# Reshaping a nanobody against a prophage PssSM-02 protein

The starting design is a nanobody (VHH) that meets its target, a protein of prophage PssSM-02 from Gammaproteobacteria, with all three CDR loops and part of its framework.

Starting design: QVQLVESGGGLVQAGGSLRLSCAASGSTSGIQAMGWYRQAPGKQRELVAAITSKGYATYADSVKGRFTISRGNAKNTVYLQMNSLSVEDTAVYYCAAAKLKRVSGSSGSYYDDYWGQGTQVTVSS

Target: MKATNTAEFISELNAGVFANQIGHALSEVAAGVVDNKKVGTVTLTFTLKQIADSHQVTVNHKLAYKVPTKRGSRSEDTTLDTPMHVGSGGRLTLFPETPHADQMFSRDEGPIHAKS

Predicted structure:
Amino acid sequence: MKATNTAEFISELNAGVFANQIGHALSEVAAGVVDNKKVGTVTLTFTLKQIADSHQVTVNHKLAYKVPTKRGSRSEDTTLDTPMHVGSGGRLTLFPETPHADQMFSRDEGPIHAKS
Amino acid sequence: QVQLVESGGGLVQAGGSLRLSCAASGSTSGIQAMGWYRQAPGKQRELVAAITSKGYATYADSVKGRFTISRGNAKNTVYLQMNSLSVEDTAVYYCAAAKLKRVSGSSGSYYDDYWGQGTQVTVSS
């Protein structure tokens, strides 16, 4: 049973946009730290909530960062939701690791609720 | 409704290569990722490779270094280049797509998953 692959998970959030935003934030903060000889921060917050009775969760992902400036600091944050499948052992993936048997042949009936 | 059509399967000798293609049509707006599953006789369908709309690819451990998933110039087409094939790669290969759909009455979203009919890949020794 494997834990969530962190690199893949980060890269899959908002189709890769979140990973790009983290990179930008890190660079902005690092530049501010060096330029102003002050501490900066980058904070990632993930909040998970089950989607109805499904095997998916909403991953709310917040990026907050504080860039030191000459006078003080500048703070930025963004928050977005990305759904993810929850697999064996709680592993989060973009596609289910193995499809549920009850979902393999149901595409022409529209969305299928989790098994009741 | 999204329709997925696979092509490129067939018979190949061990050590050989094949390239699978998948084209999505219909209501393709909101597809966030496409990928490939396979199902060998008597086994469950397993994920082989997936790629996001921004080009981030993931692979099963069993195919890393041998298979490459890529997006075509048409944004709803993906390819699976399969090199160094062995008998263990014999399976029906299914294209999959994850389409982002909104939860009714909210700003939340979930994935609705779509599947193709599959294409047979047979690797002879």
């Amino acid at each position: 049973m494997k834990a969530t692959n962190t690199a893949e998970f980060i890269s899959e959030l908002n189709a890769g946009v979140f990973a790009n935003q983290i990179g930008h934030a890190l660079s902005e903060v690092a530049a501010g730290v060096v330029d102003n000889k002050k501490v900066g921060t980058v904070t990632l917050t993930f909040t998970l909530k089950q989607i109805a009775d499904s095997h998916q969760v909403t991953v709310n992902h917040k990026l907050a960062y504080k860039v030191p400036t000459k006078r003080g600091s500048r703070s930025e944050d963004t928050t977005l939701d990305t759904p993810m499948h929850v697999g064996s052992g709680g592993r989060l993936t973009l596609f289910p690791e193995t499809p549920h048997a009850d979902q393999m042949f149901s595409r022409d009936e529209g969305p299928i609720h989790a098994k009741s | 409704q999204v329709q997925l059509v696979e092509s490129g399967g067939g018979l190949v000798q061990a050590g050989g290569s094949l390239r699978l293609s998948c084209a999505a049509s219909g209501s393709t707006s909101g597809i966030q990722a496409m990928g490939w599953y396979r199902q060998a006789p008597g086994k469950q369908r397993e994920l082989v490779a997936a790629i996001t709309s921004k080009g981030y690819a993931t692979y099963a451990d069993s195919v890393k270094g041998r298979f490459t998933i890529s997006r075509g110039n048409a944004k709803n087409t993906v390819y699976l280049q399969m090199n160094s094939l062995s008998v263990e790669d014999t399976a029906v290969y299914y294209c999959a797509a994850a389409k982002l759909k909104r939860v009714s009455g909210s700003s939340g979203s979930y994935y609705d998953d779509y599947w193709g009919q599959g294409t047979q890949v047979t690797v002879s020794s």

Numbering runs sequentially along each chain and follows no antibody scheme. The binder's Ala33, Tyr37, Leu47, Ala50, Ala96 and Ala98 gather around Phe95, in a target loop. CDR2 lies along a largely helical stretch from target Glu8 to Val17, while CDR3 reaches strands bearing target Gln56, Pro83 and His85. Binder Asp61 forms a salt bridge with target Lys2.

All structures and binding outcomes here are computational estimates, and none has been measured. Each candidate is made from, and compared with, the working design, meaning the best so far.

## 1. p.Thr58Ile

In CDR2, Thr58 rests against target Glu8. What happens when isoleucine replaces this small polar residue?

Result: Predicted affinity is about the same, and the starting design stays. Ile58 still touches target Glu8, but the pose shifts, separating binder Tyr37 from target Pro99 and breaking the salt bridge to target Lys2.

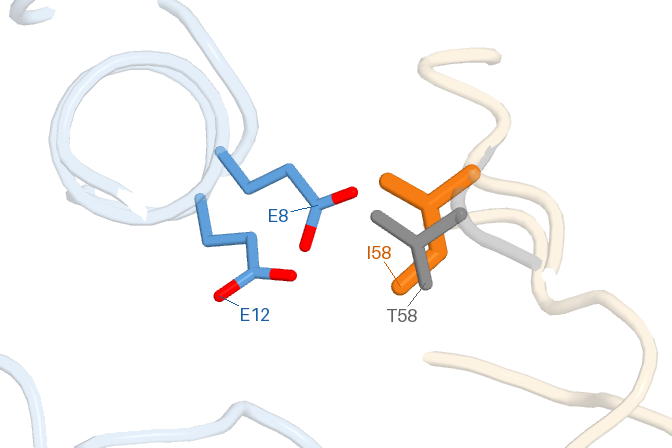
Here p.Thr58Ile appears beside target Glu8 and Glu12, with the old side chain gray, the new one orange and target residues blue. Only one of the repeated predictions is pictured each time, with dashes for its possible hydrogen bonds; the text goes by what most predictions agree on, which may be fewer bonds.

## 2. p.Asp113Leu

Asp113, in CDR3, hydrogen-bonds to target His85 and touches target Pro96. How does trading its charge for a hydrophobic leucine play out?

Result: This candidate is predicted to bind far better and becomes the working design. Leu113 lies against target Phe95, Pro96 and Gln103. Framework residues Gln44, Arg45 and Leu47 pick up target Thr98, Met104 and Glu97, respectively, while binder Ala96 eases away from target Phe95. This nonpolar patch probably suits leucine more than a carboxylate, which is costly to take out of water.

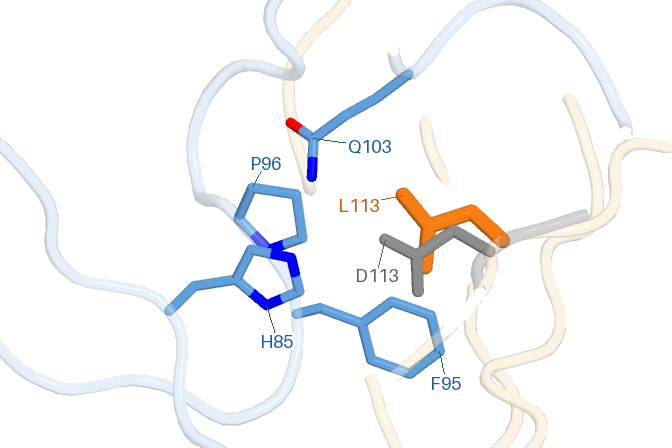
The change p.Asp113Leu is shown with target His85, Phe95, Pro96 and Gln103.

## 3. p.Ala96Gly

Ala96 of CDR3 now only grazes target Phe95. Does removing its methyl group matter?

Result: By the model, the candidate is far less likely to bind, and it is dropped. No reliable pose emerges, so there are no contacts to read. Glycine may loosen the base of CDR3.

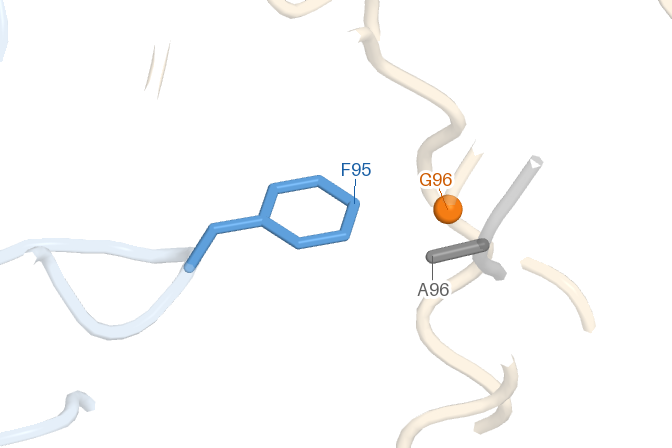
Target Phe95 is drawn beside p.Ala96Gly.

## 4. p.Tyr110Pro

Tyr110 in CDR3 leans on target Ile51. What does proline do in its place?

Result: Predicted affinity falls, so tyrosine stays. Pro110 still meets target Ile51, but neighboring binder Tyr111 loses touch with target His85. Proline restricts the backbone, which may alter how the next residue sits.

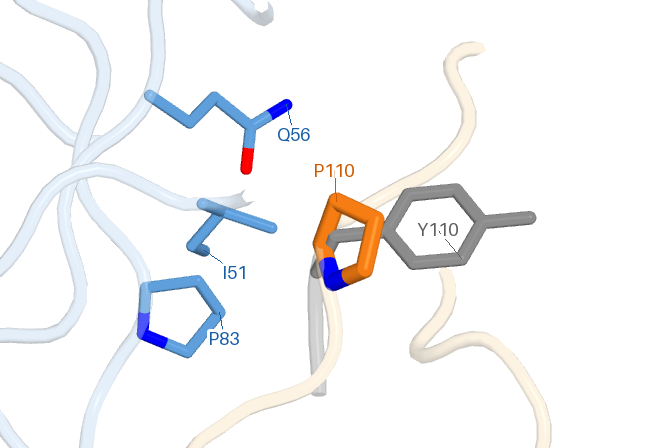
This view shows p.Tyr110Pro with target Ile51, Gln56 and Pro83.

## 5. p.Lys54Arg

Lys54 of CDR2 runs along target Ala15, Gly16 and Val17, sharing a backbone hydrogen bond with the first. How does another positive side chain compare?

Result: Arginine is predicted to bind about equally well and is not adopted. It touches only target Ala15, and binder Thr52 loses its hydrogen bond to that residue's backbone. The lost contacts do not explain the level outcome.

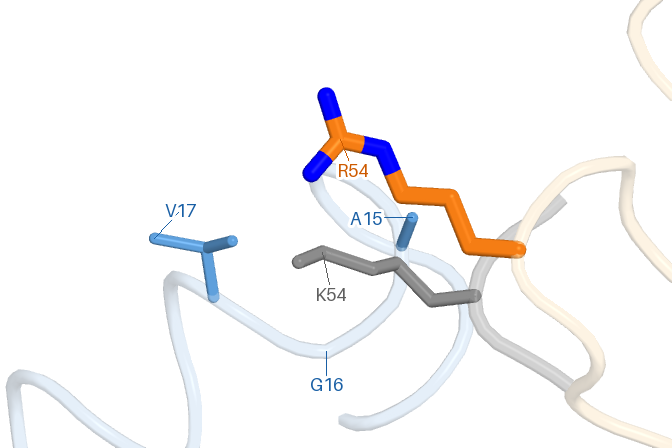
Target Ala15, Gly16 and Val17 accompany p.Lys54Arg.

## 6. p.Leu113Met

Binder Leu113 sits against target Phe95, Pro96 and Gln103. What if it becomes methionine, also nonpolar but unbranched?

Result: The change is predicted to impair binding, and leucine remains. Met113 keeps target Phe95 and Pro96 but misses Gln103. Binder Tyr114 gains target Ser106, while CDR2 loses a hydrogen bond to target Ala15 and a contact with target Val17. Shape and flexibility seem to matter alongside hydrophobicity.

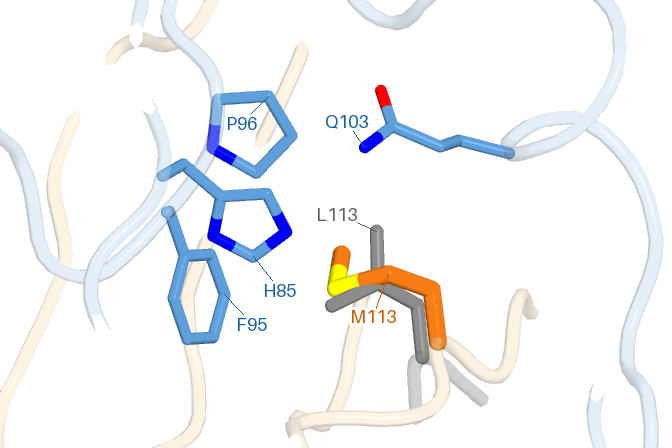
The close-up places p.Leu113Met among target His85, Phe95, Pro96 and Gln103.

## 7. p.Gly35Tyr and p.Tyr111Gln

Gly35 in CDR1 scarcely reaches target Phe95. Tyr111 in CDR3 hydrogen-bonds through its backbone to target Gln56 and contacts target Pro83, His85 and Leu94. What follows from adding a ring at the first position and removing one at the second?

Result: The candidate is expected to be a far weaker binder and is discarded. It cannot be placed on the target with confidence. Crowding near target Phe95 and loss of the CDR3 ring are both plausible causes, but the pair cannot separate them.

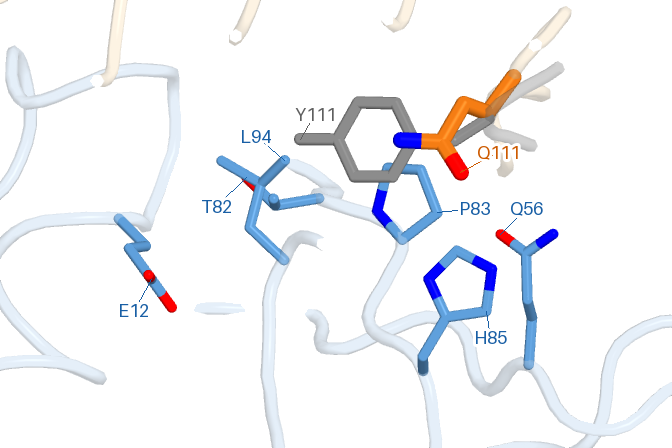
The variant is laid onto the earlier design's pose to show p.Tyr111Gln near target Gln56, Pro83, His85 and Leu94.

## 8. p.Thr58Ile

Binder Thr58 still touches target Glu8. How does isoleucine fare now that the working design carries Leu113?

Result: It is predicted to bind worse, so threonine stays. The contact with target Glu8 persists, but binder Tyr111 parts from target His85, and the backbone of binder Trp115 loses its hydrogen bond to target Ser106. A change's effect apparently depends on the rest of the design.

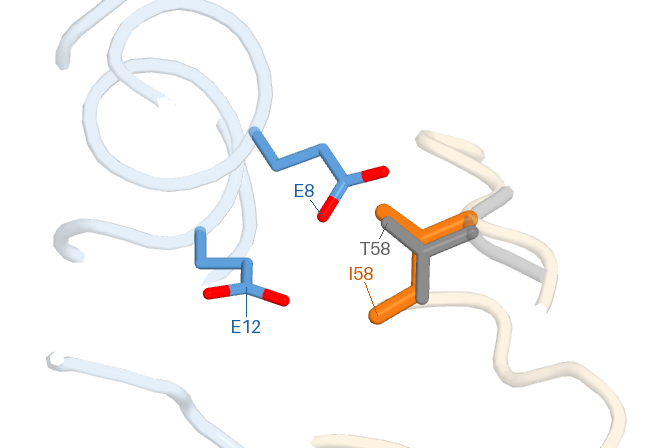
Target Glu8 and Glu12 are shown with p.Thr58Ile.

## 9. p.Ser53Phe

Ser53 in CDR2 just brushes target Ala15. What comes of putting a large aromatic group here?

Result: Predicted affinity hardly moves, and the change is not kept. Phe53 is equally marginal to target Ala15, suggesting that the ring finds little to cover. Binder Tyr56 gains a hydrogen bond to target Asn20, while binder Trp115 loses one to target Ser106.

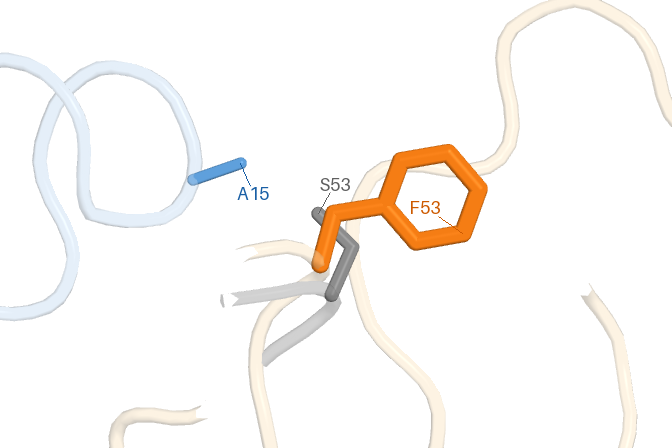
The change p.Ser53Phe appears next to target Ala15.

## 10. p.Tyr114Arg

Tyr114 of CDR3 makes only glancing contact with target Ser106. Does a long, positive side chain make a difference?

Result: The model finds binding about as likely as before, and tyrosine is retained. Arg114 hydrogen-bonds to the backbone of target Arg107, perhaps merely replacing a bond to water.

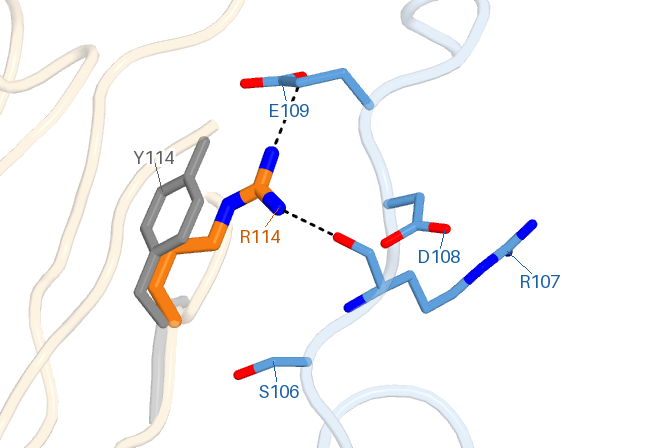
Target Ser106, Arg107, Asp108 and Glu109 are drawn with p.Tyr114Arg.

## 11. p.Ala33Tyr

Ala33 in CDR1 nestles against target Leu94 and Phe95. How is a much larger tyrosine received?

Result: A weaker binder is expected, so alanine stays. Tyr33 touches the same pair, and new contacts form elsewhere, including a salt bridge from binder Lys64 to target Glu8. However, binder Thr52 loses target Ala15, and binder Tyr111 loses target His85. The added bulk may nudge the flanking loops out of place.

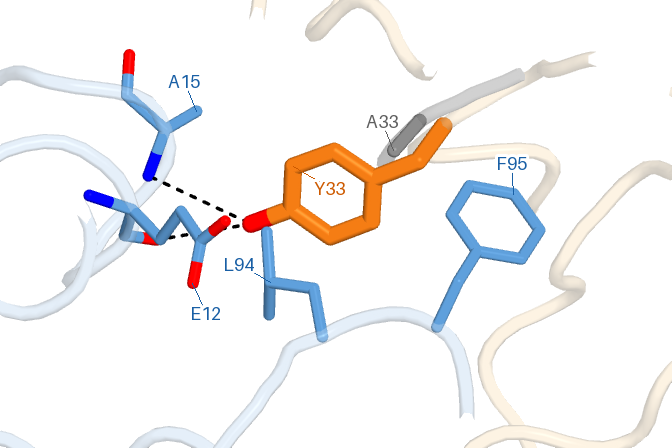
This view shows p.Ala33Tyr with target Glu12, Ala15, Leu94 and Phe95.

## 12. p.Ser53Ile and p.Leu113Tyr

Binder Ser53 skims target Ala15, and binder Leu113 contacts target Phe95, Pro96 and Gln103. What happens when both grow?

Result: Predicted affinity rises, and both changes enter the working design. Ile53 still hardly meets target Ala15. Tyr113 covers target Leu94, Phe95 and Pro96 and hydrogen-bonds to the Leu94 backbone, although binder Gln44 and Arg45 give up contacts. The contacts suggest tyrosine as a reason, but neither change is tested alone here.

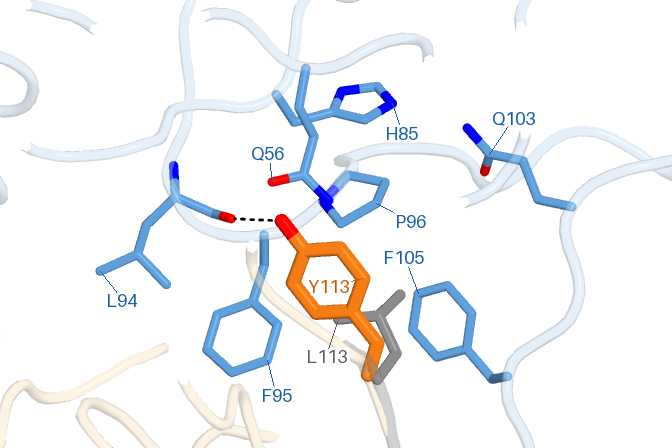
The change p.Leu113Tyr is shown amid target residues including His85, Leu94, Phe95, Pro96 and Gln103.

## 13. p.Ala97Trp

Ala97 in CDR3 lies just within reach of target Phe95. What does the largest side chain do here?

Result: Tryptophan is predicted to impair binding and is set aside. It makes no more contact with target Phe95 than alanine does, so the contacts leave the decline unexplained.

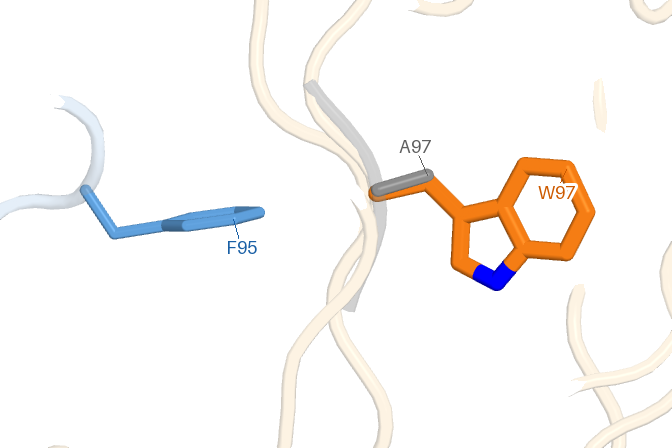
Target Phe95 appears alongside p.Ala97Trp.

## 14. p.Tyr113Asp

Binder Tyr113 spans target Leu94 to Pro96 and bonds to that loop's backbone. With Ile53 in place, what does restoring the original aspartate do?

Result: Predicted affinity falls sharply, and tyrosine stays. Asp113 regains the hydrogen bond to target His85, but the pose shifts, and binder Leu47 loses both its contact and its backbone bond with target Glu97. As in candidate 2, covering the nonpolar loop appears to be worth much more than aspartate's hydrogen bond.

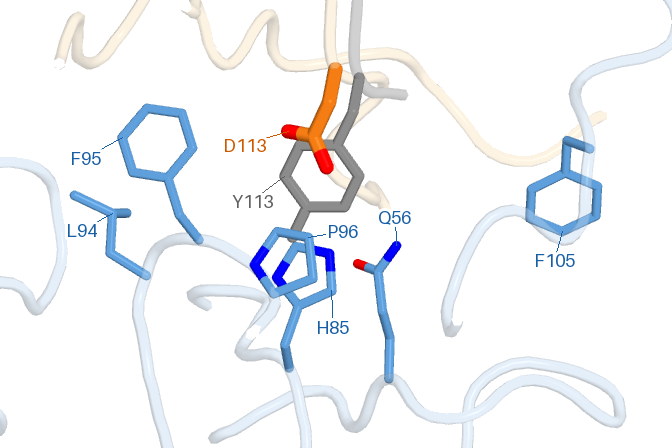
The close-up shows p.Tyr113Asp with target residues including His85, Leu94, Phe95 and Pro96.

## 15. p.Val103Leu

Val103 in CDR3 sits at the fringe of target Ile51. Does one more carbon matter?

Result: The candidate is expected to be a comparable binder, and valine is kept. Leu103 does settle against target Ile51, but this contact may be too peripheral to count.

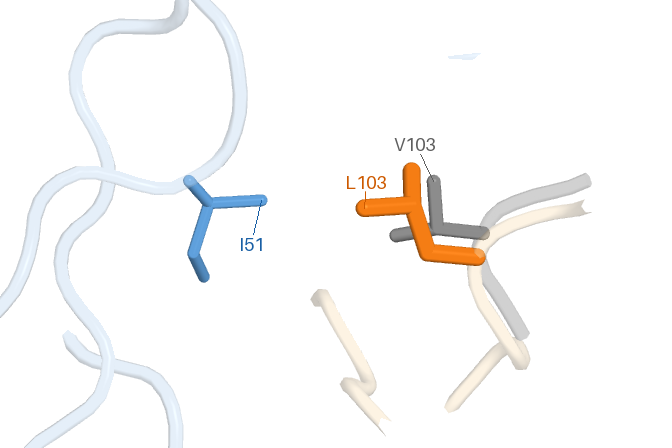
Target Ile51 is drawn beside p.Val103Leu.

## 16. p.Thr52Asp and p.Ala98Arg

Thr52 in CDR2 touches target Ala15 and hydrogen-bonds to its backbone, while Ala98 in CDR3 abuts target Phe95. What if both become charged?

Result: Binding becomes far less likely by the model, and neither change is kept. No dependable pose is found. Aspartate lacks threonine's hydrogen-bond donor, and arginine brings bulk and charge beside a phenyl ring, so either or both could be responsible.

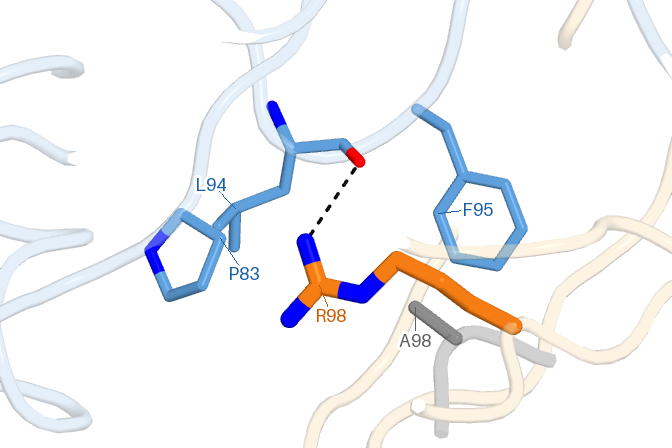
The change p.Ala98Arg appears with target Pro83, Leu94 and Phe95.

## 17. p.Tyr56Asn and p.Tyr111Lys

Tyr56 in CDR2 lies over target Ser11, Ala15 and Gly16, hydrogen-bonding to the Gly16 backbone. Binder Tyr111 meets target Pro83 and Leu94, with its backbone bonded to target Gln56. How do asparagine and lysine serve in these places?

Result: The candidate is predicted to bind far worse, so both tyrosines remain. Asn56 almost loses touch with its patch. Lys111 preserves the old contacts and adds a hydrogen bond to the backbone of target Pro83. Elsewhere, contacts form with target Glu12 and Gln56, but binder Tyr113 no longer rests on target Leu94. Lost aromatic surface is a likely cause, though neither change can be singled out.

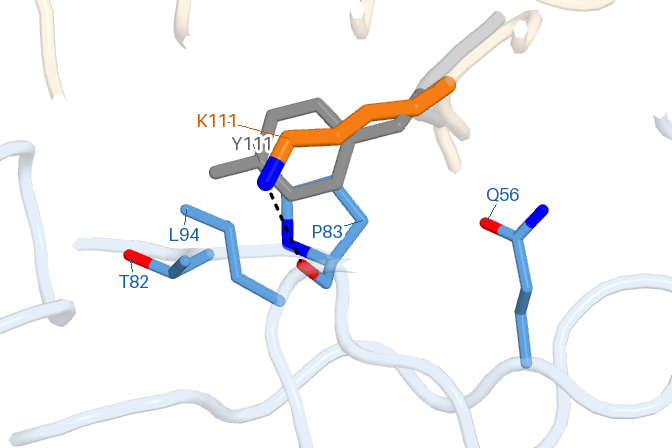
Target Gln56, Thr82, Pro83 and Leu94 are shown around p.Tyr111Lys.

## 18. p.Lys54Leu

Binder Lys54 now contacts target Ala15 and Val17. What does a shorter, uncharged leucine do there?

Result: The change is predicted to improve binding and is carried forward. Leu54 fits against target Ala15, Gly16 and Val17, and binder Thr52 gains target Glu12. This uncharged patch probably suits a compact hydrocarbon better than either lysine or arginine.

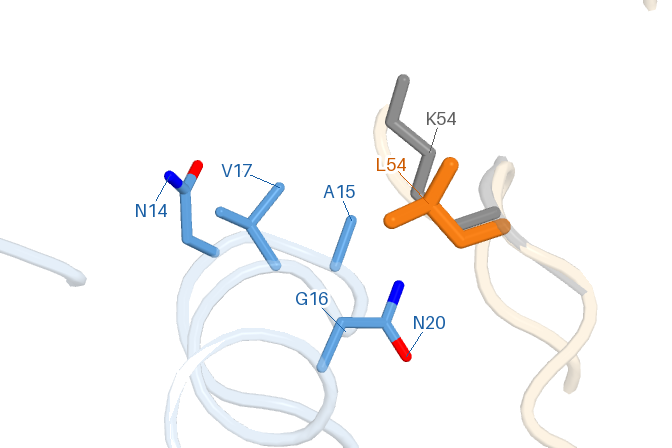
This view shows p.Lys54Leu with target Asn14, Ala15, Gly16, Val17 and Asn20.

## The final design and what this target wants

The best design overall is candidate 18: QVQLVESGGGLVQAGGSLRLSCAASGSTSGIQAMGWYRQAPGKQRELVAAITILGYATYADSVKGRFTISRGNAKNTVYLQMNSLSVEDTAVYYCAAAKLKRVSGSSGSYYDYYWGQGTQVTVSS

It differs from the start by p.Ser53Ile, p.Lys54Leu and p.Asp113Tyr. Its interface is modelled with confidence, and it is expected to be a far stronger binder than the starting design.

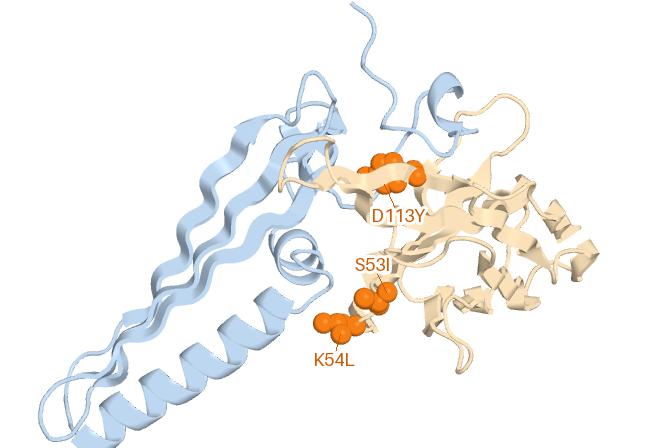
The whole final complex is shown with the target pale blue, the binder pale orange and the side chains that differ from the start as orange spheres.

Above all, the predictions favor nonpolar cover for the target loop of Leu94, Phe95 and Pro96. At binder position 113, leucine and tyrosine each do far better than aspartate, with tyrosine also bonding to the target backbone, while methionine falls short of leucine. Binder Tyr37, Leu47 and Trp115 line the same loop. Around target Phe95, the predictions favor keeping the binder's small residues: enlarging Ala33 or Ala97 is unfavorable, and reducing Ala96 to glycine much more so. Bulk at binder Gly35 or Ala98 is suspect too, though seen only in paired changes.

Along target Ala15 to Val17, the predictions favor leucine over a positive side chain at binder position 54. They also support keeping binder Thr58 and Tyr110 and, on paired evidence only, Thr52 and the rings of Tyr56 and Tyr111. The separate contribution of binder Ile53 is unknown, and extra contacts from binder positions 103 and 114 bring no predicted gain. The things to avoid, by these predictions, are charge against the nonpolar patches, crowding around target Phe95, and glycine or proline at the CDR3 positions where they are tried.